The binder covers a mostly helical surface on its target, a transglutaminase family protein from Chloroflexota, where aromatic and aliphatic side chains mingle with charged ones. It is a 63-residue minibinder that presents four strands and their loops to this surface. All structures and outcomes here are model predictions, untested by experiment.

Target sequence: MDEDMQYLKAASAVDSDAEAVRSAARRIPAGAEDLREKAKALFYFVRDEIRYNPYSSLYPLTASGTLRRGYGFCVQKAVLLAALARAVGIPARLGFADIRNHRLDPVWKRIFKGDVIVFHGFAELFLDGRWVKATPAFDLRMCRENGFLTVEFDGVHHAMFHPRDERGRPHIEYLRDHGRFADVPIEAMLGAVTAAYGPEFLECWETGVWDRYLQDSSDAEEG

Starting binder: MRIIYKEEIGEFLIMVVRLKSGKFMIFLFKNIGGEYKLQEVVTVEEKDLDRALSETQERARRA

Co-folded model of the target and the binder:
């Protein structure tokens, strides 16, 4: 009970007590009668209604912030899923791992100085006496556009990125596991990001330079 | 840390950012299906900024 309580409580990024998060947590699984069915509804909402965006600024990291914006990167989407889960009484925690993305575009390989993404974030949900991994990062549209296999979640089997894409080419390889957390381990994450990608990337990411100007491009409706 | 220049050339967007270090980053994005997708990035010292930006503009015009 005491160990599990930290995974039911609101935290700084996992702000499960924010009004918007509580409201969404009630609405999204409406009609579901058990926690597993609620978890499935929440997973697919975060996977597909919250767009994956590699240009998302680091901040805000809060679940309420991601919910309001409607998009995020892997950590932000994992935080949102964990917050929604806690809001309906499902213990939830964050997991972080280094992954190799064999399908990473050349420009991103330059930015990341390789094909390793450090501190990839995912959620774990406590269902039927077990921690089940839930990886809601890549939405259906992104998967279809890139030929990636979708991550499916049934509340029983671990939902992780696939080692191969739709055509059998290598995709995601899990490397180093950094453990499980009640909230984002921001100092460790930023330290790893800075060490791997350098301070210029962190500066762009924290200031949100890509996010502000690329999201404003929605004004380009004319065309 | 500060955007100092933005330019649209056809389907491309060029963005120049001044970093805290005093260096500059030049980003080239391409509009694909109504969304900008990063194509190129280069980091240069101030003395090379004009040349690097000119080269980026040239590539955007030719594509």
């Amino acid at each position: 009970m005491d160990e599990d309580m930290q995974y039911l409580k609101a935290a700084s990024a996992v702000d499960s007590d924010a009004e918007a998060v509580r409201s969404a947590a009630r609405r999204i699984p409406a009609g579901a009668e058990d926690l597993r069915e609620k978890a499935k509804a929440l997973f697919y909402f975060v996977r597909d209604e919250i767009r994956y965006n590699p240009y998302s600024s680091l901040y805000p990291l809060t679940a309420s912030g991601t919910l309001r914006r409607g998009y995020g990167f892997c950590v932000q989407k994992a935080v949102l899923l964990a917050a929604l889960a806690r809001a309906v009484g499902i213990p939830a925690r964050l997991g972080f791992a280094d992954i190799r993305n064999h399908r990473l575009d050349p420009v991103w390989k330059r930015i990341f100085k390789g094909d390793v993404i450090v501190f990839h974030g995912f959620a774990e949900l406590f269902l039927d006496g077990r921690w089940v991994k839930a990886t809601p990062a890549f939405d259906l549209r992104m998967c279809r556009e890139n030929g990636f296999l979708t991550v499916e979640f049934d509340g029983v089997h671990h939902a992780m990125f696939h080692p191969r894409d739709e055509r059998g080419r290598p995709h995601i390889e899990y490397l180093r596991d950094h453990g499980r957390f009640a909230d984002v381990p921001i100092e460790a994450m930023l330290g790893a990001v800075t060490a791997a990608y350098g301070p210029e990337f962190l500066e762009c990411w924290e200031t949100g330079v890509w996010d502000r100007y690329l999201q404003d491009s929605s004004d380009a409706e004319e065309g | 840390m500060r955007i100092i220049y933005k330019e649209e050339i056809g389907e491309f967007l060029i963005m120049v950012v001044r970093l805290k270090s005093g260096k500059f980053m030049i980003f080239l994005f391409k509009n694909i299906g109504g969304e900008y997708k990063l194509q190129e990035v280069v980091t240069v010292e101030e003395k090379d900024l004009d040349r690097a930006l000119s080269e980026t503009q040239e590539r955007a015009r030719r594509a």

Substituted residues are always the binder's, and the partners they touch are the target's. Each mutant is made from, and compared with, the best design so far.

## Mutant 1

Q: What follows from asparagine in place of Lys20, leucine for Phe29, glutamine for Lys37 and serine for Glu40? Loop residue Lys20 hydrogen-bonds through its backbone to Glu203, and Phe29, on strand 3, rests against Tyr55 and Leu214. The other two only graze the target.

A: The mutant ranks worse. Asn20 adds a hydrogen bond to Glu203, but Leu29 loses Tyr55, perhaps because it lacks the ring's reach.

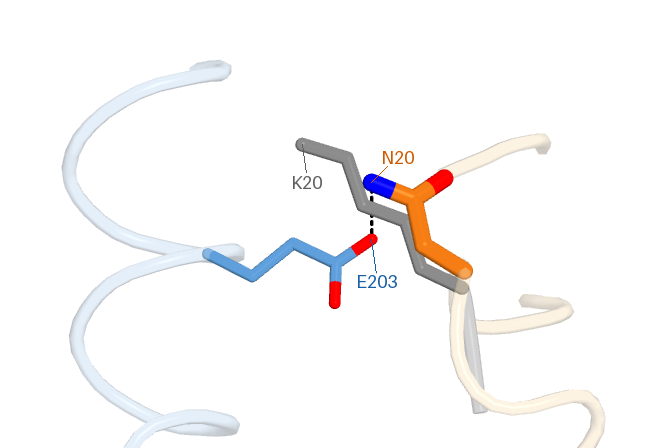
Asparagine in place of Lys20 near Glu203, with the old side chain gray, the new one orange and target residues blue. Here and below, any dashes link polar atoms that lie close in one sampled model; the text counts only contacts that most of the models share.

## Mutant 2

Q: How does the design fare with lysine in place of Glu8, histidine for Leu19 and tyrosine for Phe27? Glu8 has no steady partner, Leu19 on strand 2 lies against Glu200 and Glu203, and Phe27 on strand 3 meets Trp210.

A: Predicted affinity increases, and all three are carried forward. Lys8 forms a salt bridge with Glu221, while His19 and Tyr27 keep their packing and hydrogen-bond to Glu203 and Trp210, respectively. Polar groups plausibly suit this acidic surface, though the credit cannot be divided.

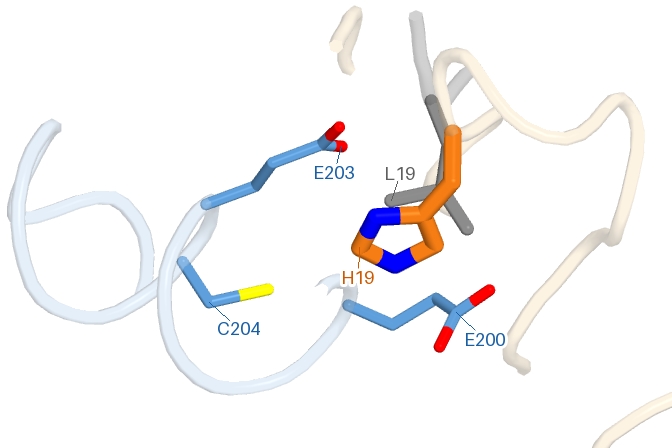
Histidine in place of Leu19, with target Glu200, Glu203 and Cys204.

## Mutant 3

Q: What about methionine in place of both Leu13 and Leu38, glutamine for Phe29 and glutamate for Val41? Leu13 touches Tyr213 and Ser217, and Phe29 touches Tyr55 and Leu214. On strand 4, Leu38 nestles among Tyr55, Val107, Trp108 and Ile111, and Val41 meets Val107, Arg110 and Ile111.

A: This is a far poorer predicted binder, with no reliable placement on the target. Putting polar glutamine and charged glutamate against largely nonpolar partners is a likely cause.

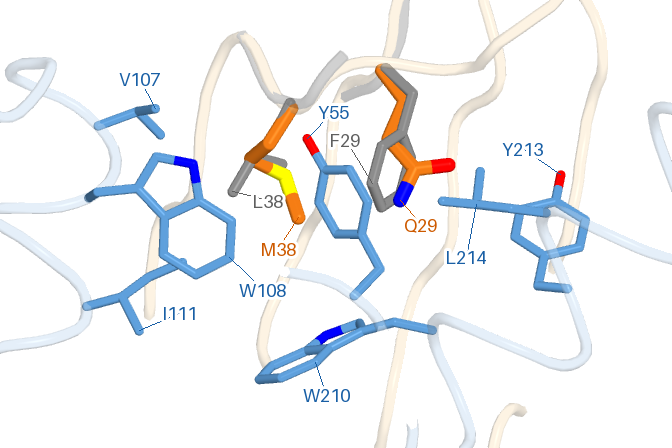
Methionine for Leu38 and glutamine for Phe29, laid onto the earlier pose near target Tyr55, Val107, Ile111 and Leu214.

## Mutant 4

Q: What happens with tyrosine in place of Met15, leucine for His19, asparagine for Gly33 and glutamate for Tyr36? Met15 lies against Val209 and Tyr213, His19 hydrogen-bonds to Glu203, and Gly33 brushes Arg141. Tyr36 touches Leu214 and hydrogen-bonds to Glu221.

A: It ranks far worse. The binder shifts, bringing Tyr15 to Gln215 and Glu36 into a salt bridge with Arg212. Leu19 loses the hydrogen bond, and several contacts with Tyr213 vanish. The new ion pair apparently cannot replace the lost packing.

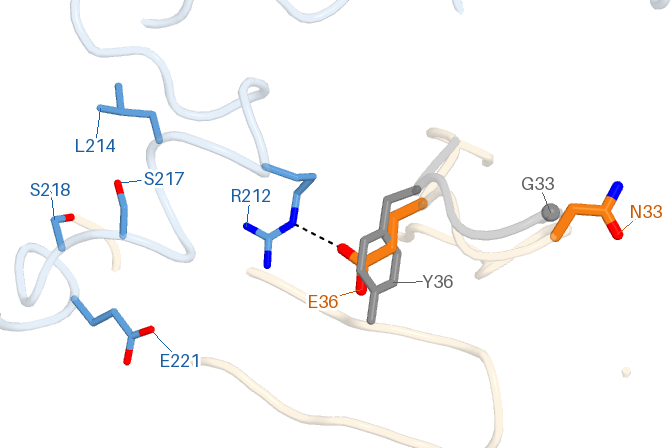
Glutamate for Tyr36 and asparagine for Gly33, with target Arg212, Leu214 and Glu221.

## Mutant 5

Q: What comes of methionine in place of Ile14 and lysine for Phe24? Ile14, on strand 2, makes only a backbone hydrogen bond to Tyr213, and Phe24 has no lasting contact.

A: The mutant is superior by the score, and both are kept. Met14 retains the backbone bond and Lys24 finds no partner, so the effect is probably indirect. The binder's Lys23 gains a salt bridge with Glu200, and its Tyr27 gains Cys204 while losing the hydrogen bond to Trp210.

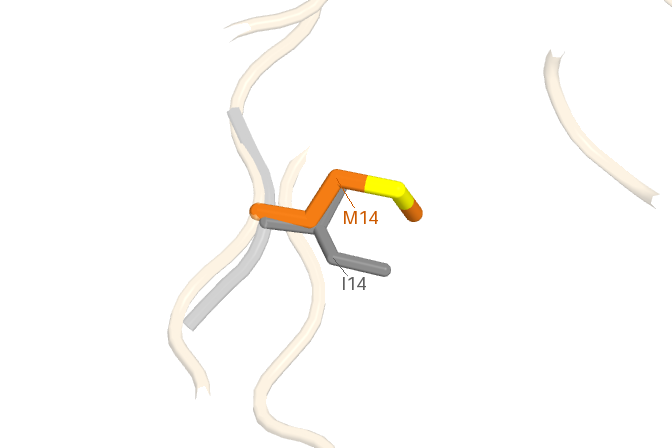
Methionine in place of Ile14, with no target residue close enough to be drawn.

## Mutant 6

Q: What is the effect of tryptophan in place of both Met14 and Lys37, tyrosine for Lys23 and leucine for Phe29? Met14 has its backbone bond to Tyr213, Lys23 pairs with Glu200, and Lys37 here pairs with Glu145. Phe29 touches Tyr55, Trp210 and Leu214.

A: By the model, it is far less likely to bind, and no dependable pose emerges. Losing the lysines' charges, shrinking residue 29 and adding bulky rings could each contribute.

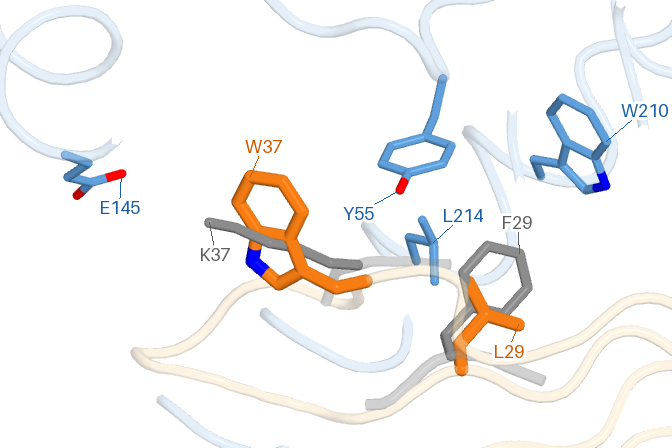
Tryptophan for Lys37 and leucine for Phe29, laid onto the earlier pose near target Tyr55, Glu145, Trp210 and Leu214.

## Mutant 7

Q: How do tryptophan in place of Lys6 and isoleucine for Met15 perform? Lys6, on strand 1, leans on Tyr213, while Met15 meets Val209 and Tyr213.

A: Predicted affinity decreases sharply, and the model cannot place the binder with confidence. Both old side chains are long and flexible, and may fit around Tyr213 as a broad ring or a branched chain cannot.

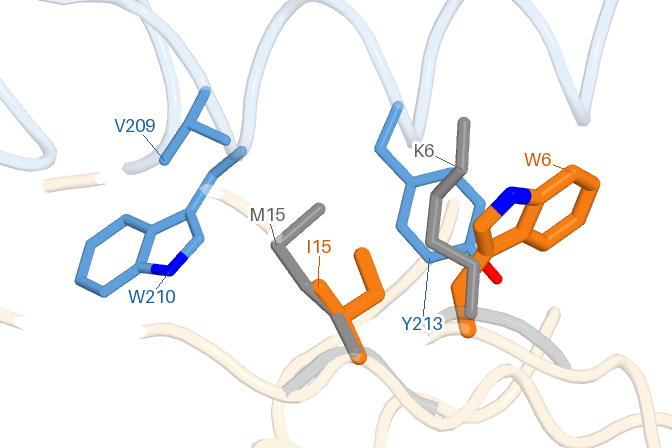
Tryptophan for Lys6 and isoleucine for Met15, laid onto the earlier pose near target Val209, Trp210 and Tyr213.

## Mutant 8

Q: What results from isoleucine in place of Met14, leucine for His19 and phenylalanine for Tyr27, all starting residues? Met14's backbone bonds to Tyr213, His19 touches Glu200 and hydrogen-bonds to Glu203, and Tyr27 meets Cys204 and Trp210.

A: The mutant is inferior by the score. Ile14 keeps the backbone bond, but Leu19 cannot hydrogen-bond to Glu203 and Phe27 loses Cys204. The binder's Ser21 and Lys23 also give up contacts with Glu200, suggesting a looser fit at the glutamates.

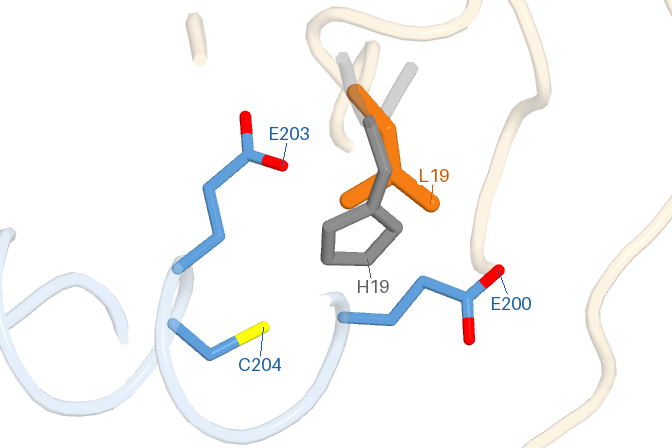
Leucine in place of His19, with target Glu200, Glu203 and Cys204.

## Mutant 9

Q: What follows from leucine in place of Tyr5, aspartate for Lys20, valine for Ala52 and isoleucine for Thr56? Only Lys20 has a steady partner, Glu203. Tyr5 is on strand 1, and the last two are in the binder's helix.

A: It is a better predicted binder, and all four are carried forward. Asp20 keeps the backbone hydrogen bond but puts a negative charge beside Glu203, and the others remain off the interface. The contacts do not explain the gain, which might arise within the binder's own fold.

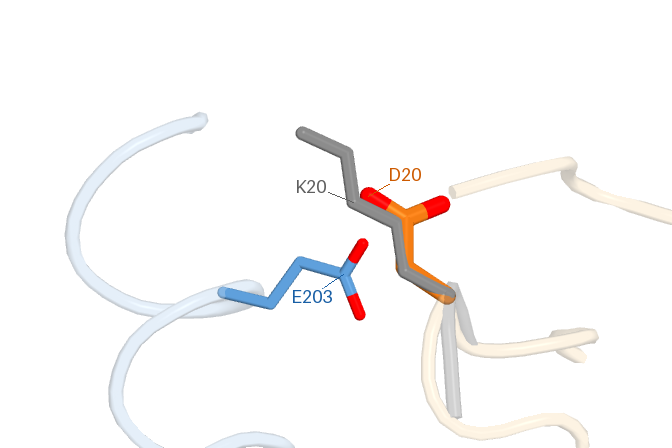
Aspartate in place of Lys20, beside target Glu203.

## Mutant 10

Q: What about arginine in place of both Lys6 and Lys23, lysine for Asn31 and isoleucine for Lys37? Lys6 rests on Tyr213, and Lys23 lies along Glu200 in a salt bridge. Asn31 skims Glu221, and Lys37 now just brushes Tyr55.

A: Predicted affinity decreases. Arg6 keeps Tyr213 and Lys31 pairs with Glu221, while Arg23 retains the salt bridge without the packing. The binder's Leu38 also loses Ile111, so lost packing may outweigh the added ion pair.

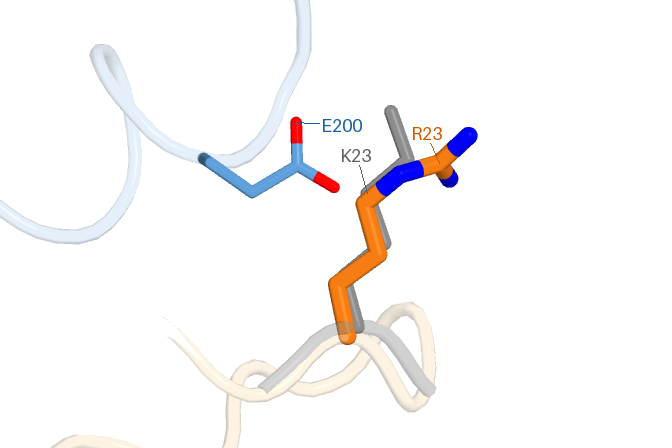
Arginine in place of Lys23, beside target Glu200.

## Mutant 11

Q: What happens with glutamine in place of Glu7, isoleucine for Met14, leucine for His19 and glutamate for Lys37? The backbones of Glu7 and Met14 bond to Tyr213, His19 bonds to Glu203, and Lys37 grazes Tyr55.

A: The mutant ranks far worse. The binder moves, with Gln7 reaching Gly223 and Glu37 pairing with Arg212. The old hydrogen bonds at positions 7, 14 and 19 disappear, and losing the grip on Tyr213 again seems costly.

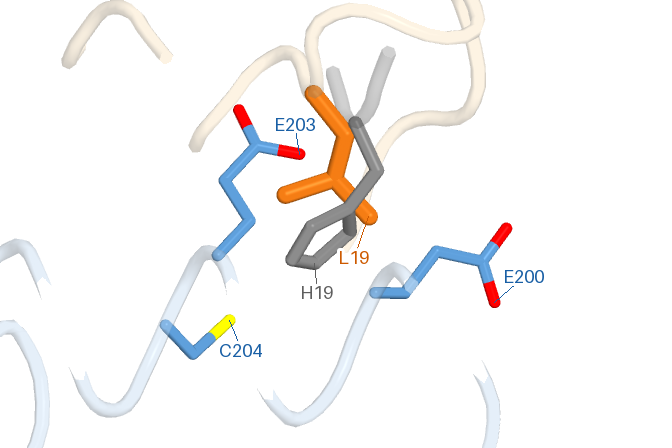
Leucine in place of His19, near target Glu200, Glu203 and Cys204.

## Mutant 12

Q: How does the design respond to glutamine in place of Met14, lysine for His19 and aspartate for Glu40? Met14's backbone holds Tyr213, His19 touches Glu200 and bonds to Glu203, and Glu40 is in slight contact with Val107.

A: It is far less likely to bind, by the model, although Gln14 keeps the backbone bond and salt bridges join Lys19 to Glu200 and Asp40 to Arg110. The bond from position 19 to Glu203 is gone, and the binder's Ser21 and Lys23 lose contacts with Glu200. Histidine may fit this cluster in a way that charge alone cannot.

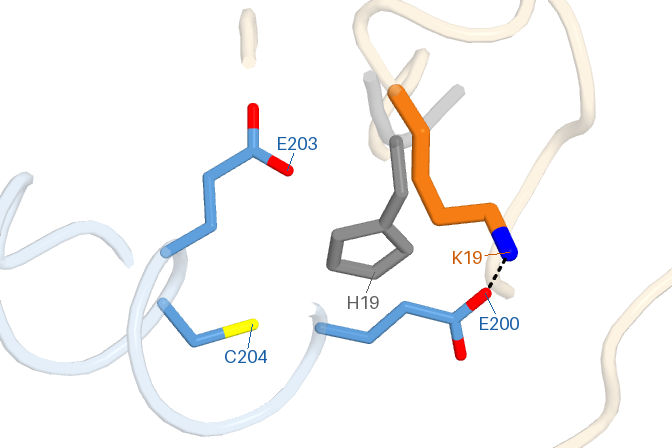
Lysine in place of His19, with target Glu200, Glu203 and Cys204.

## Mutant 13

Q: What comes of alanine in place of Leu13 and glutamate for Lys23? Leu13, on strand 2, spans Tyr213 and Ser217, and Lys23, on strand 3, pairs with Glu200.

A: A far poorer predicted binder results. Ala13 reaches only Tyr213, and Glu23 sets a like charge against Glu200. Reduced packing and repulsion are both plausible causes.

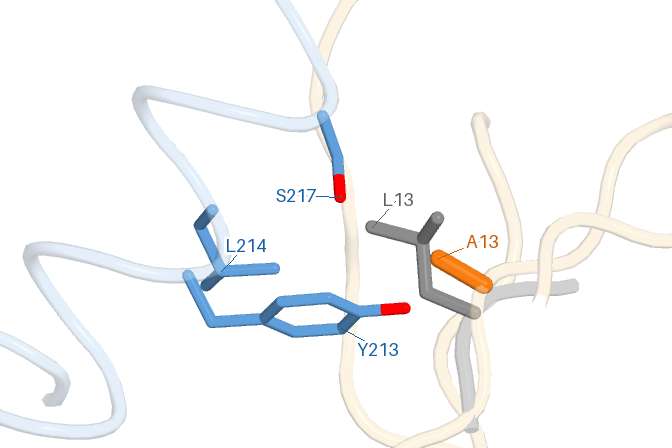
Alanine in place of Leu13, with target Tyr213, Leu214 and Ser217.

## Mutant 14

Q: What is the effect of tryptophan in place of Leu13, histidine for Lys23 and valine for Glu35? Leu13 meets Tyr213 and Ser217, Lys23 pairs with Glu200, and Glu35, on strand 4, pairs with Arg51 while lying near Glu145.

A: The mutant is far inferior by the score. Trp13 loses Ser217, His23 offers Glu200 only a hydrogen bond, and Val35 has no steady partner. The binder's Met14 also loses its bond to Tyr213, perhaps because the neighboring ring displaces the strand.

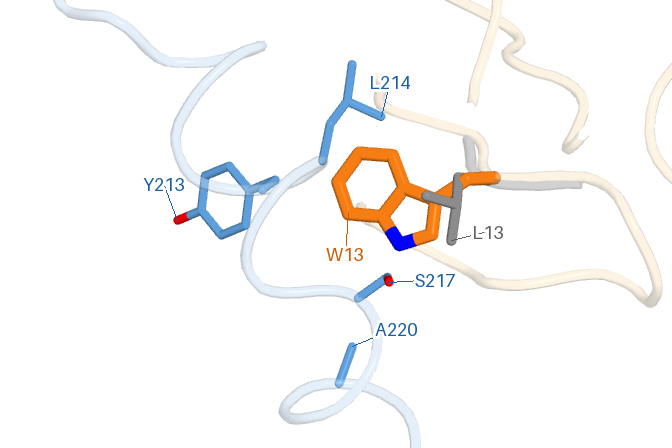
Tryptophan in place of Leu13, with target Tyr213, Leu214, Ser217 and Ala220.

## Mutant 15

Q: How do isoleucine in place of Met14, leucine for His19 and phenylalanine for Tyr27 fare on the background of mutant 9? The old residues still engage Tyr213, Glu200 and Glu203, and Cys204 and Trp210, respectively.

A: Predicted affinity decreases greatly. As in mutant 8, the Glu203 hydrogen bond and Cys204 contact go, but now binder positions 7 and 14 also lose their backbone bonds to Tyr213. That may explain the larger drop.

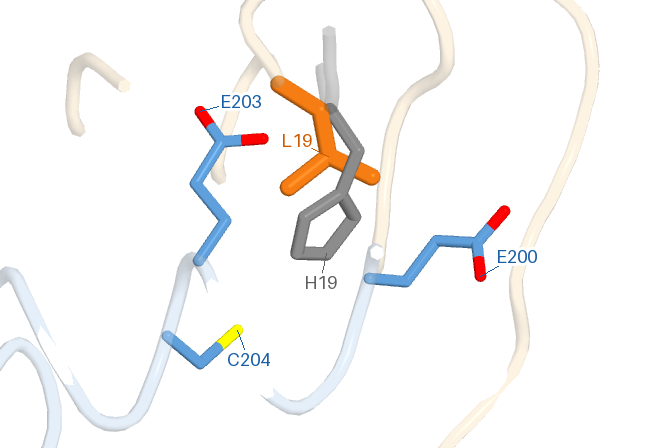
Leucine for His19, beside target Glu200, Glu203 and Cys204.

## Mutant 16

Q: What if tyrosine in place of Phe12, which has no steady partner, accompanies isoleucine for Met14, leucine for His19 and phenylalanine for Tyr27, whose contacts are as just described?

A: This also ranks far worse than the best design so far. Tyr12 finds no partner and the same contacts are lost, so the added hydroxyl appears to compensate for nothing.

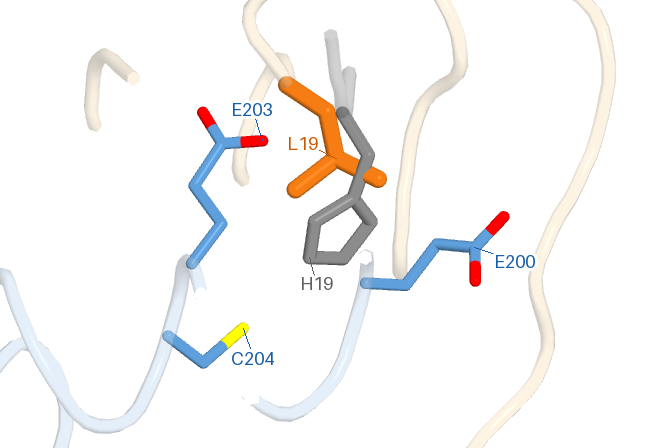
Leucine in place of His19, shown with target Glu200, Glu203 and Cys204.

## What the target wants

The best design overall is mutant 9, which includes the substitutions of mutants 2 and 5. It ranks far better than the start, and its predicted interface is confident.

Final binder: MRIILKEKIGEFLMMVVRHDSGKKMIYLFKNIGGEYKLQEVVTVEEKDLDRVLSEIQERARRA

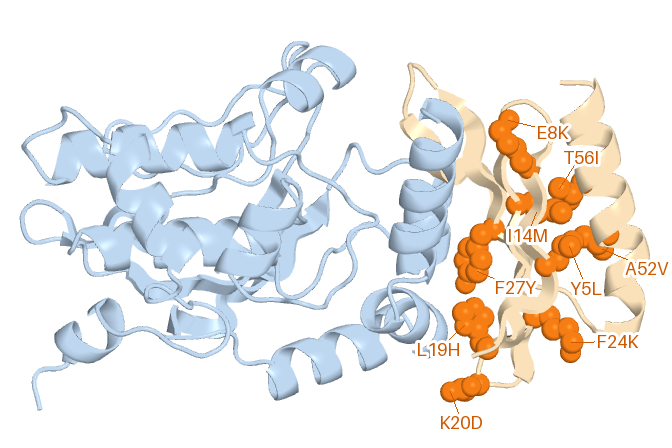
The final complex, with the target pale blue, the binder pale orange and side chains that differ from the start as orange spheres.

Because substitutions always came in groups, individual preferences are inferences. Around the target's Val209 and Tyr213, the predictions favor flexible or moderately sized side chains: the binder's Lys6, Leu13 and Met15, supported by backbone hydrogen bonds from positions 7 and 14. The binder's aromatic Tyr27, Phe29 and Tyr36 cover the target's Trp210 and Leu214, while its aliphatic Leu38 and Val41 serve the patch of Tyr55, Val107 and Ile111.

At the target's Glu200 and Glu203, the predictions favor hydrogen-bond donors that fit closely, namely the binder's His19, Ser21 and Lys23. Its Asp20 is tolerated there, perhaps because its hydrogen bond uses the backbone.

They disfavor polar replacements at binder positions 29 and 41, bulky rings at 6, 13 and 15, alanine at 13, leucine or lysine at 19, and negative charge at 23. New salt bridges do not appear to repay the loss of existing packing and hydrogen bonds.